Q: The target is a tetratricopeptide repeat protein from Enterobacteriaceae: MLLTKLAKKICQSKEYINGISLYKKKEWERALLFFEKSIIKRTKHAESYFKAGICNLKLHRYEAAFKYISKALELEPSHIQWKEQLEQCARHLDKLNNHMVSKSSTEEDLLREKLNTDFNNPKLHDRLAEILHKKGRWWQEVDTLKNAIKLDPSIPERYFKLGTALEKMGRFNEASIYYKKDLNLIKT

The starting minibinder is: SYEEQREEFRQIAEAYILKLKYERARLRKSLKKGVKDPALVARVRRLLREIDGAIDGYRRAARHYGNPGIPERVLRERRRLEEALREYERAAG

Predicted starting complex, target first:
């Protein structure tokens, strides 16, 4: 009892606990709502992102699942089970893309595998972002470019490409922020 | 609603003007450091004039919100300018 209460007080929100209860009942849509509320209250709570991702995976919303699990791994990069789930999401997304006939799927797979062991190489992220751009997968391109920028924030072209991808998604205010950054960098 | 449409167009215009300012800076830098081919130099100078015109056009369109004819013409000019920039990049290698 006391250890359980201390764990709740230290780690978990009421929304997360409610989400877990529904998750155990396999009520994915309702659990997702609570995990999203948990994320709003604790924007760095990796477990809430992961569980929201799994709920979306169970609902066959593979792009949303990929987004949430990717954010969870951004917060806890060494989590093996979460990496396995991200790879499962990627395989489902690749299967959907095979119906659209992608010529670059082999190179993407190789880059993603190399990133599992050489994540700190910003050029791998650049190359992956270029492939994602050609496939029109704007959300994944944005995340990939953010990884490259985190590793080396001095390359203006990365901000330009990030702004362009956000613009394709209709996120013009965010695109403007990154275009200002690329403009400031190229002047120096 | 009218106010929402006006604000959305301003956001579109601001983002595109900033994008064009970056392209302008990049092309000016390329003249200074790299492009030697007189034909490519002429294309860069033409692109710089078109970029300045596009920036002015977007500023006027954002200022004169409510003119339904301006957005379509401005979008058509944007597509043309983006294609010309891509063609230059392919030609410049």
């Amino acid at each position: 009892m006391l250890l359980t209460k201390l764990a709740k007080k230290i780690c978990q929100s009421k929304e997360y606990i409610n989400g877990i209860s529904l998750y155990k009942k396999k009520e994915w849509e309702r659990a997702l709502l609570f995990f999203e509320k948990s994320i709003i209250k604790r924007t760095k709570h990796a477990e809430s992102y992961f569980k929201a991702g799994i709920c979306n995976l169970k609902l066959h919303r593979y792009e949303a699942a990929f987004k949430y699990i990717s954010k969870a791994l951004e917060l806890e990069p060494s989590h093996i089970q979460w990496k396995e789930q991200l790879e499962q999401c990627a395989r489902h997304l690749d299967k959907l893309n095979n119906h659209m006939v992608s010529k670059s799927s082999t190179e993407e797979d190789l880059l993603r595998e190399k990133l599992n062991t050489d994540f700190n190489n910003p050029k791998l992220h650049d190359r992956l972002a270029e492939i994602l751009h050609k496939k029109g997968r704007w959300w994944q391109e944005v995340d990939t470019l953010k990884n490259a920028i985190k590793l080396d924030p001095s390359i203006p072209e990365r901000y330009f490409k990030l702004g362009t991808a956000l613009e394709k998604m209709g996120r013009f205010n965010e695109a403007s922020i990154y275009y200002k950054k690329d403009l400031n960098l190229i002047k120096t | 609603s009218y106010e929402e449409q006006r604000e959305e167009f301003r956001q579109i215009a601001e983002a595109y003007i900033l994008k064009l300012k970056y392209e302008r800076a990049r092309l000016r830098k390329s003249l200074k450091k790299g492009v030697k081919d007189p034909a490519l130099v002429a294309r860069v100078r033409r692109l710089l004039r078109e970029i300045d015109g596009a920036i002015d056009g977007y500023r006027r369109a954002a200022r004169h919100y409510g003119n339904p004819g301006i957005p379509e013409r401005v979008l058509r000019e944007r597509r043309r300018l983006e294609e010309a920039l891509r063609e230059y990049e392919r030609a410049a290698g």

A: All structures here are computed, and every effect on binding is a judgment from how a prediction model scores the interface, not a measurement.

Q: How does E14D/L18A, in the binder's first helix, compare with the starting template?

A: The predicted effect is strongly negative. In the template, Glu14 forms a salt bridge with the target's Lys180, and Leu18 rests against its Ser176, Tyr179 and Lys180. The candidate cannot be placed reliably. Both side chains get shorter, so lost reach or lost hydrophobic cover could be responsible.

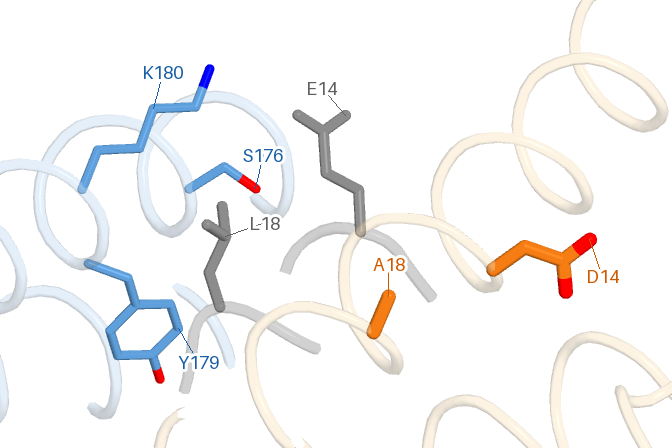
E14D/L18A overlaid on the template's pose near target Ser176, Tyr179 and Lys180, with old side chains gray, new ones orange and target residues blue. In every panel, a dashed line is a polar contact in that particular model; some don't hold up in repeat predictions, and the text doesn't count them.

Q: What about E14D/R26I?

A: It is far inferior by the score, with no dependable binding mode. Aspartate keeps Glu14's charge but may fall short of the target's Lys180. Isoleucine also replaces the long, flexible Arg26 that lies against the target's Ile186, so neither mutation can take the blame alone.

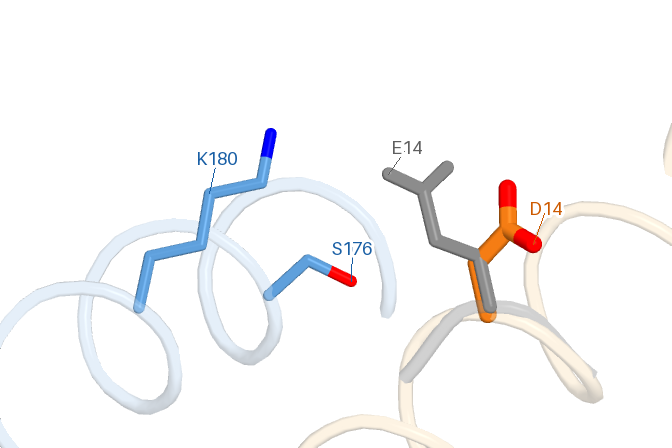
E14D overlaid on the template's pose, with target Ser176 and Lys180.

Q: And E14T/R78E, which also involves the third helix?

A: The predicted effect is very negative, and the binder's position becomes uncertain. Two template salt bridges are at stake: Glu14 to the target's Lys180, and Arg78 to its Glu167. Threonine has no charge to offer the first, while glutamate could repel its partner in the second.

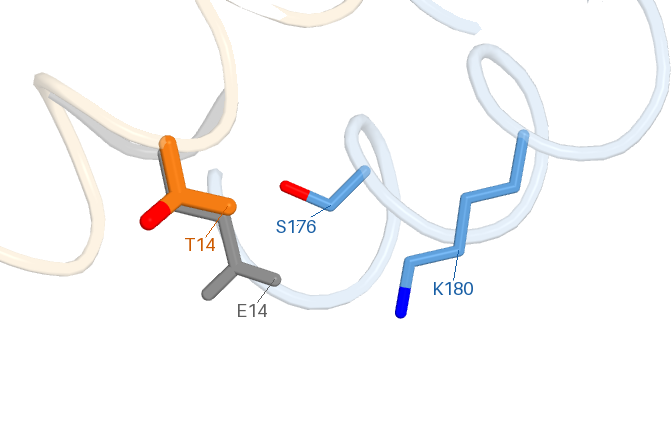
E14T with target Ser176 and Lys180.

Q: How does E8H/R26K fare?

A: This candidate is superior by the score and becomes the template. Glu8 has no stable contact, whereas His8 just grazes the target's Phe172. Lys26 keeps the positive charge and, like arginine, leans on the target's Ile186. Such small contact changes do little to explain the gain.

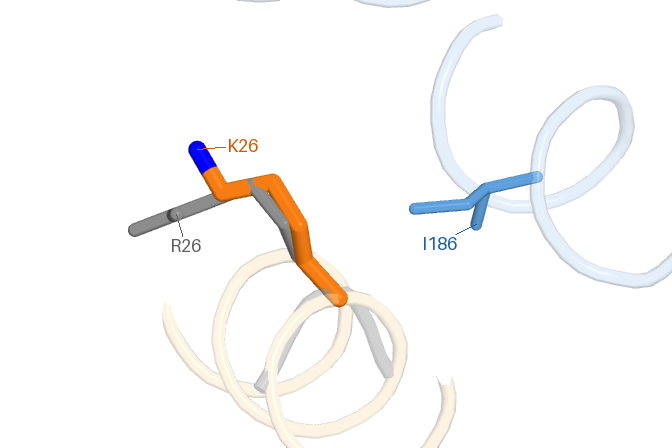
R26K beside target Ile186.

Q: What does A15Q/Y16R do?

A: Its predicted effect is heavily negative, and no trustworthy pose emerges. The template's Ala15 nestles against the target's Phe172 and Tyr179, where glutamine may be too large. The binder's Tyr16 lies along the target's Glu167 and Phe172. Arginine could in principle pair with that glutamate, but it gives up the aromatic ring.

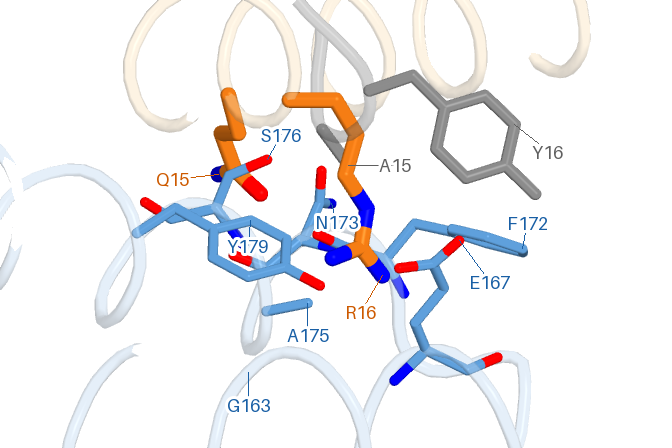
A15Q/Y16R overlaid on the template's pose, with target residues including Glu167, Phe172 and Tyr179.

Q: What happens with R6K/A54V, in the first and second helices?

A: The predicted effect is strongly positive, and both mutations are carried forward. Neither position touches the target consistently, before or after, but the pose shifts. The binder's Tyr22 gains a hydrogen bond to the target's Glu157, and its Lys26 gains a salt bridge to the same residue. A backbone hydrogen bond also links binder Ala15 to target Ser176. The bulkier valine might adjust how the binder's helices sit together, though its role cannot be separated from the lysine's.

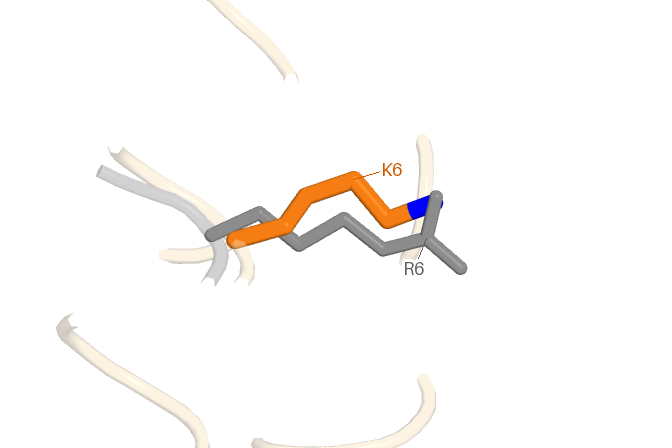
R6K with the old binder overlaid on the new pose, and no target residue near enough to draw.

Q: How about Q5R/Q11R?

A: By the score it is much inferior to the template, and its docking is unresolved. The template's Gln5 sits against the target's Leu33 and Phe34, and Gln11 against its Asn173. Arginines add length and positive charge, which may be unwelcome with the target's Arg30 and Lys37 near binder position 5.

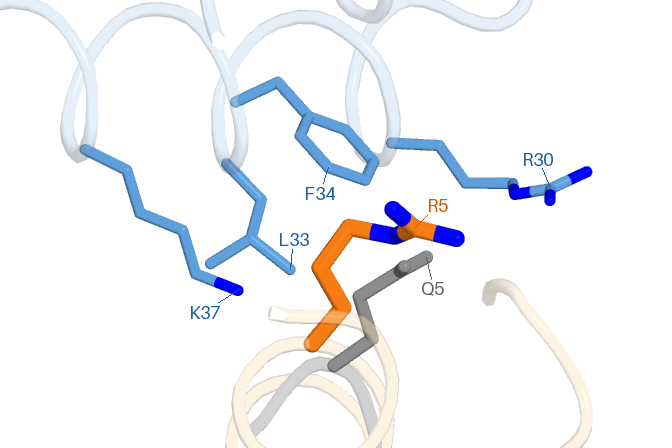
Q5R overlaid on the template's pose, with target Arg30, Leu33, Phe34 and Lys37.

Q: And F9H/Y22N?

A: A large negative effect is predicted, with no credible placement on the target. The template's Phe9 lies against the target's Glu29 and Arg30. Tyr22 touches the target's Pro156, Phe160, Asp182 and Ile186 while hydrogen-bonding to Glu157. Histidine is more polar than phenylalanine, and asparagine is probably too short to span tyrosine's site.

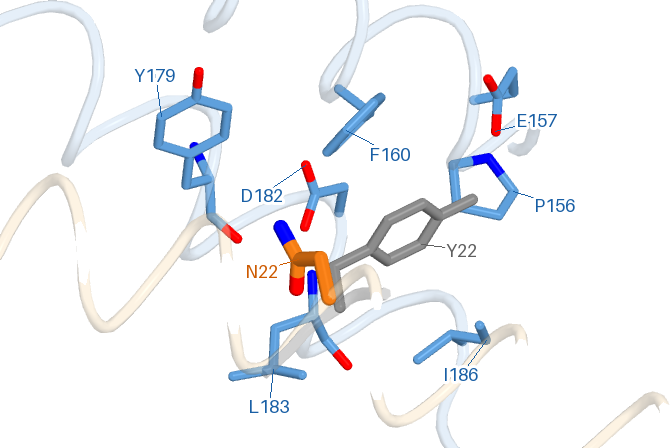
Y22N overlaid on the template's pose, with target residues including Glu157, Phe160 and Ile186.

Q: What if the pair is F9H/Y16L?

A: That candidate is also far inferior by the score and lacks a reliable pose. The template's Tyr16 hydrogen-bonds to the target's Glu167 and touches Phe172, but leucine has neither hydroxyl nor ring. Phe9's contacts with the target's Glu29 and Arg30 are again at risk. F9H never appears alone, so its own cost stays unknown.

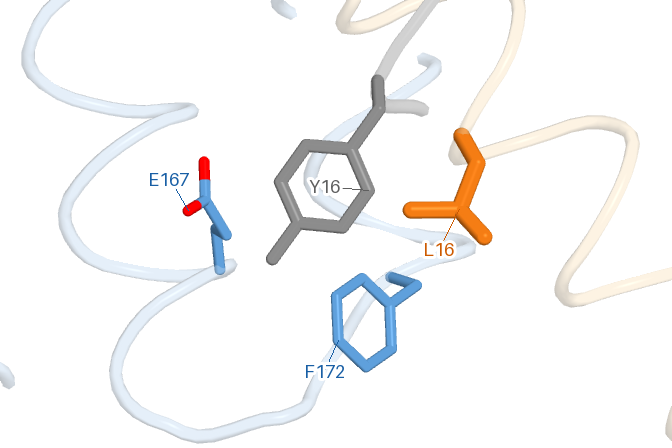
Y16L overlaid on the template's pose, with target Glu167 and Phe172.

Q: How does K29L/N67T, in the first helix and a loop, turn out?

A: The predicted effect is positive, making this the new template. Lys29 touches the target's Ile186 and hydrogen-bonds to its backbone, while Leu29 has no lasting contact. Asn67's hydrogen bond to the target's Arg30 gives way to a faint touch from Thr67. These losses do not explain the gain, but they suggest both bonds are dispensable.

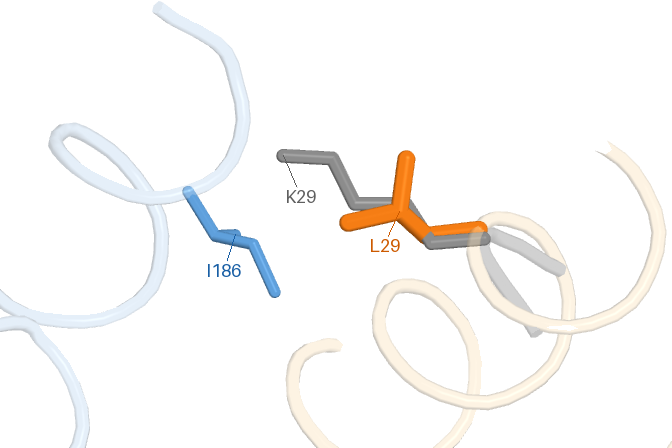
K29L near target Ile186.

Q: What comes of E23R/R73E?

A: It is inferior by the score. Arg23 touches the target's Phe160 just as Glu23 does, and binder position 73 has no regular contact in either form. Elsewhere, the binder's Tyr16 loses the target's Phe172, and its Tyr22 loses a hydrogen bond to the backbone of target Glu157. The charge reversals may disturb these tyrosines indirectly.

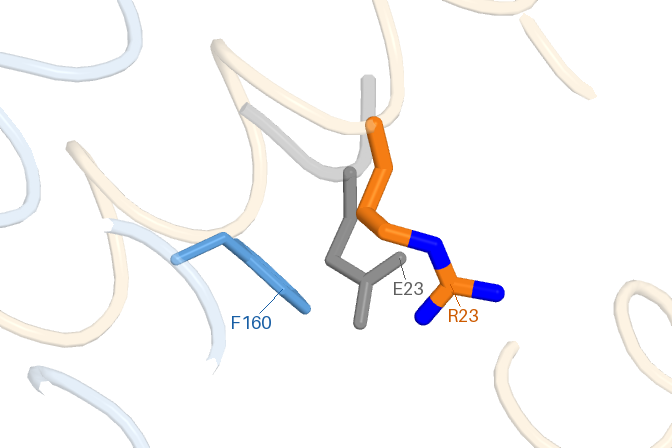
E23R beside target Phe160.

Q: What about I12F/A25I?

A: The predicted effect is sharply negative. Ile12 touches the target's Glu29 and Phe172, whereas Phe12 meets Glu167 and Phe172. Ile25 keeps alanine's contact with the target's Ile186 and adds Lys187, and the binder's His8 and Leu29 pick up target Phe172 and Ile186 respectively. However, the binder's Tyr16 loses both Glu167 and Phe172 on the target, hydrogen bond included. The new ring plausibly crowds it out, a loss the added contacts seem unable to offset.

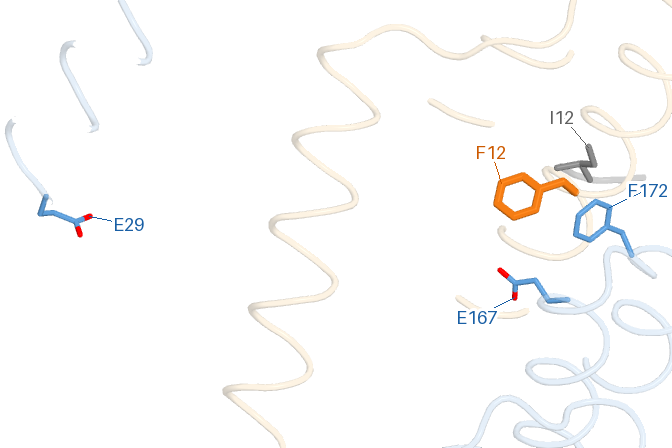
I12F with target Glu29, Glu167 and Phe172.

Q: And E14Y/L18F?

A: This one is greatly inferior by the score, leaving the binding mode in doubt. Tyrosine cannot reproduce Glu14's salt bridge to the target's Lys180. Phenylalanine may fit poorly where Leu18 meets the target's Ser176, Tyr179 and Lys180. Both smaller and larger replacements for Leu18 fare badly, but each comes with a Glu14 mutation.

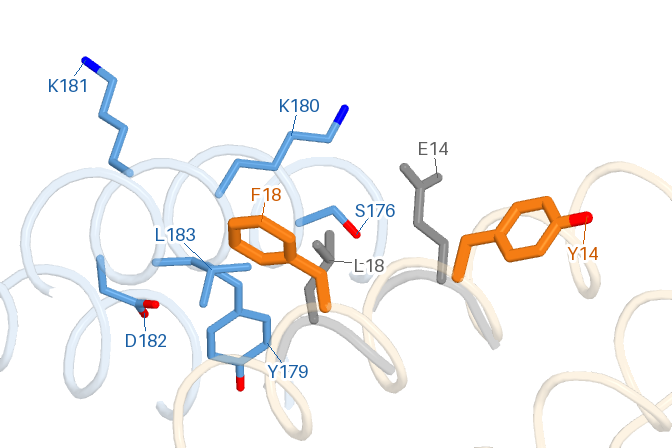
E14Y/L18F overlaid on the template's pose, with target residues including Ser176, Tyr179 and Lys180.

Q: How does Y22E/T67R compare?

A: Its predicted effect is severely negative, and the binder finds no convincing position. The template's Tyr22 touches the target's Pro156, Glu157, Phe160, Asp182, Leu183 and Ile186, hydrogen-bonding to Glu157's side chain and backbone. Glutamate, like asparagine, lacks the ring, and it would bring negative charge to an acidic neighborhood. Arg67 might also be repelled by the target's Arg30, which Thr67 only brushes.

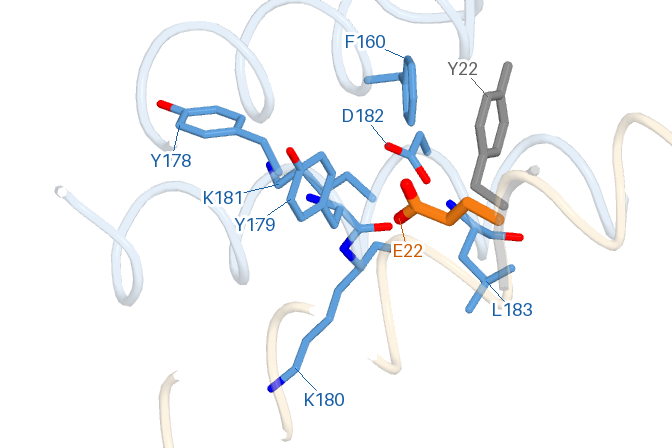
Y22E overlaid on the template's pose, with target residues including Phe160, Asp182 and Leu183.

Q: What does Q11D/I12T do?

A: The score rates it inferior to the template. Asp11 retains glutamine's contact with the target's Asn173. Thr12 still reaches the target's Phe172 but loses isoleucine's contact with Glu29. A smaller, more polar side chain may fill this spot less well, though the aspartate could contribute too.

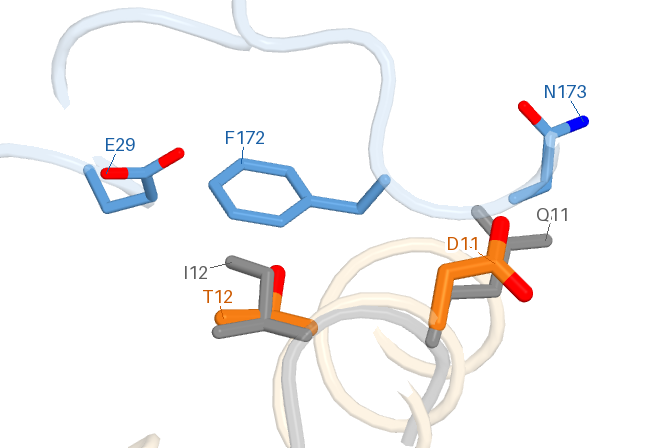
Q11D/I12T with target Glu29, Phe172 and Asn173.

Q: Which design comes out best overall?

A: The template carrying R6K/E8H/R26K/K29L/A54V/N67T is far superior to the start by the score, with a confidently predicted interface: SYEEQKEHFRQIAEAYILKLKYERAKLRLSLKKGVKDPALVARVRRLLREIDGVIDGYRRAARHYGTPGIPERVLRERRRLEEALREYERAAG

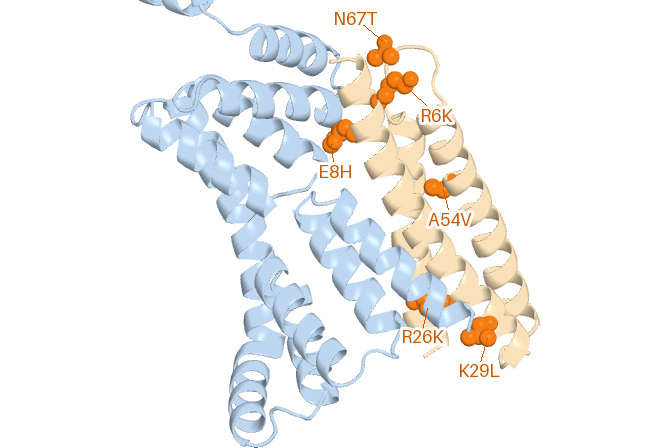
The whole final complex, with the target pale blue, the binder pale orange and side chains that differ from the start as orange spheres.

Q: What does this target want from a binder?

A: The predictions favor one long helix carrying nearly all the interface, though paired mutations make each position's preference an inference. At its center, they favor a tyrosine at binder position 16 for the target's Glu167 and Phe172, and another at 22 for its Glu157, Phe160 and Ile186. Each supplies a ring and hydrogen bonding. Around these sit medium-sized hydrophobic residues at 12 and 18 and a small alanine at 15, against the target's Phe172 and Tyr179.

Complementary charges line the helix: binder Glu4 with target Lys37, Glu14 with Lys180, Lys19 with Glu167, and Lys26 with Glu157. Near the binder's N-terminus, Gln5, His8 and Phe9 cover the target's Glu29, Arg30, Leu33 and Phe34 with a mix of polar and aromatic groups.

The predictions disfavor candidates that replace Glu14 or either tyrosine, enlarge or shrink Ile12, add bulk at binder position 15, or put arginines at 5 and 11. They favor keeping that central face intact and varying its edges and the positions away from the target.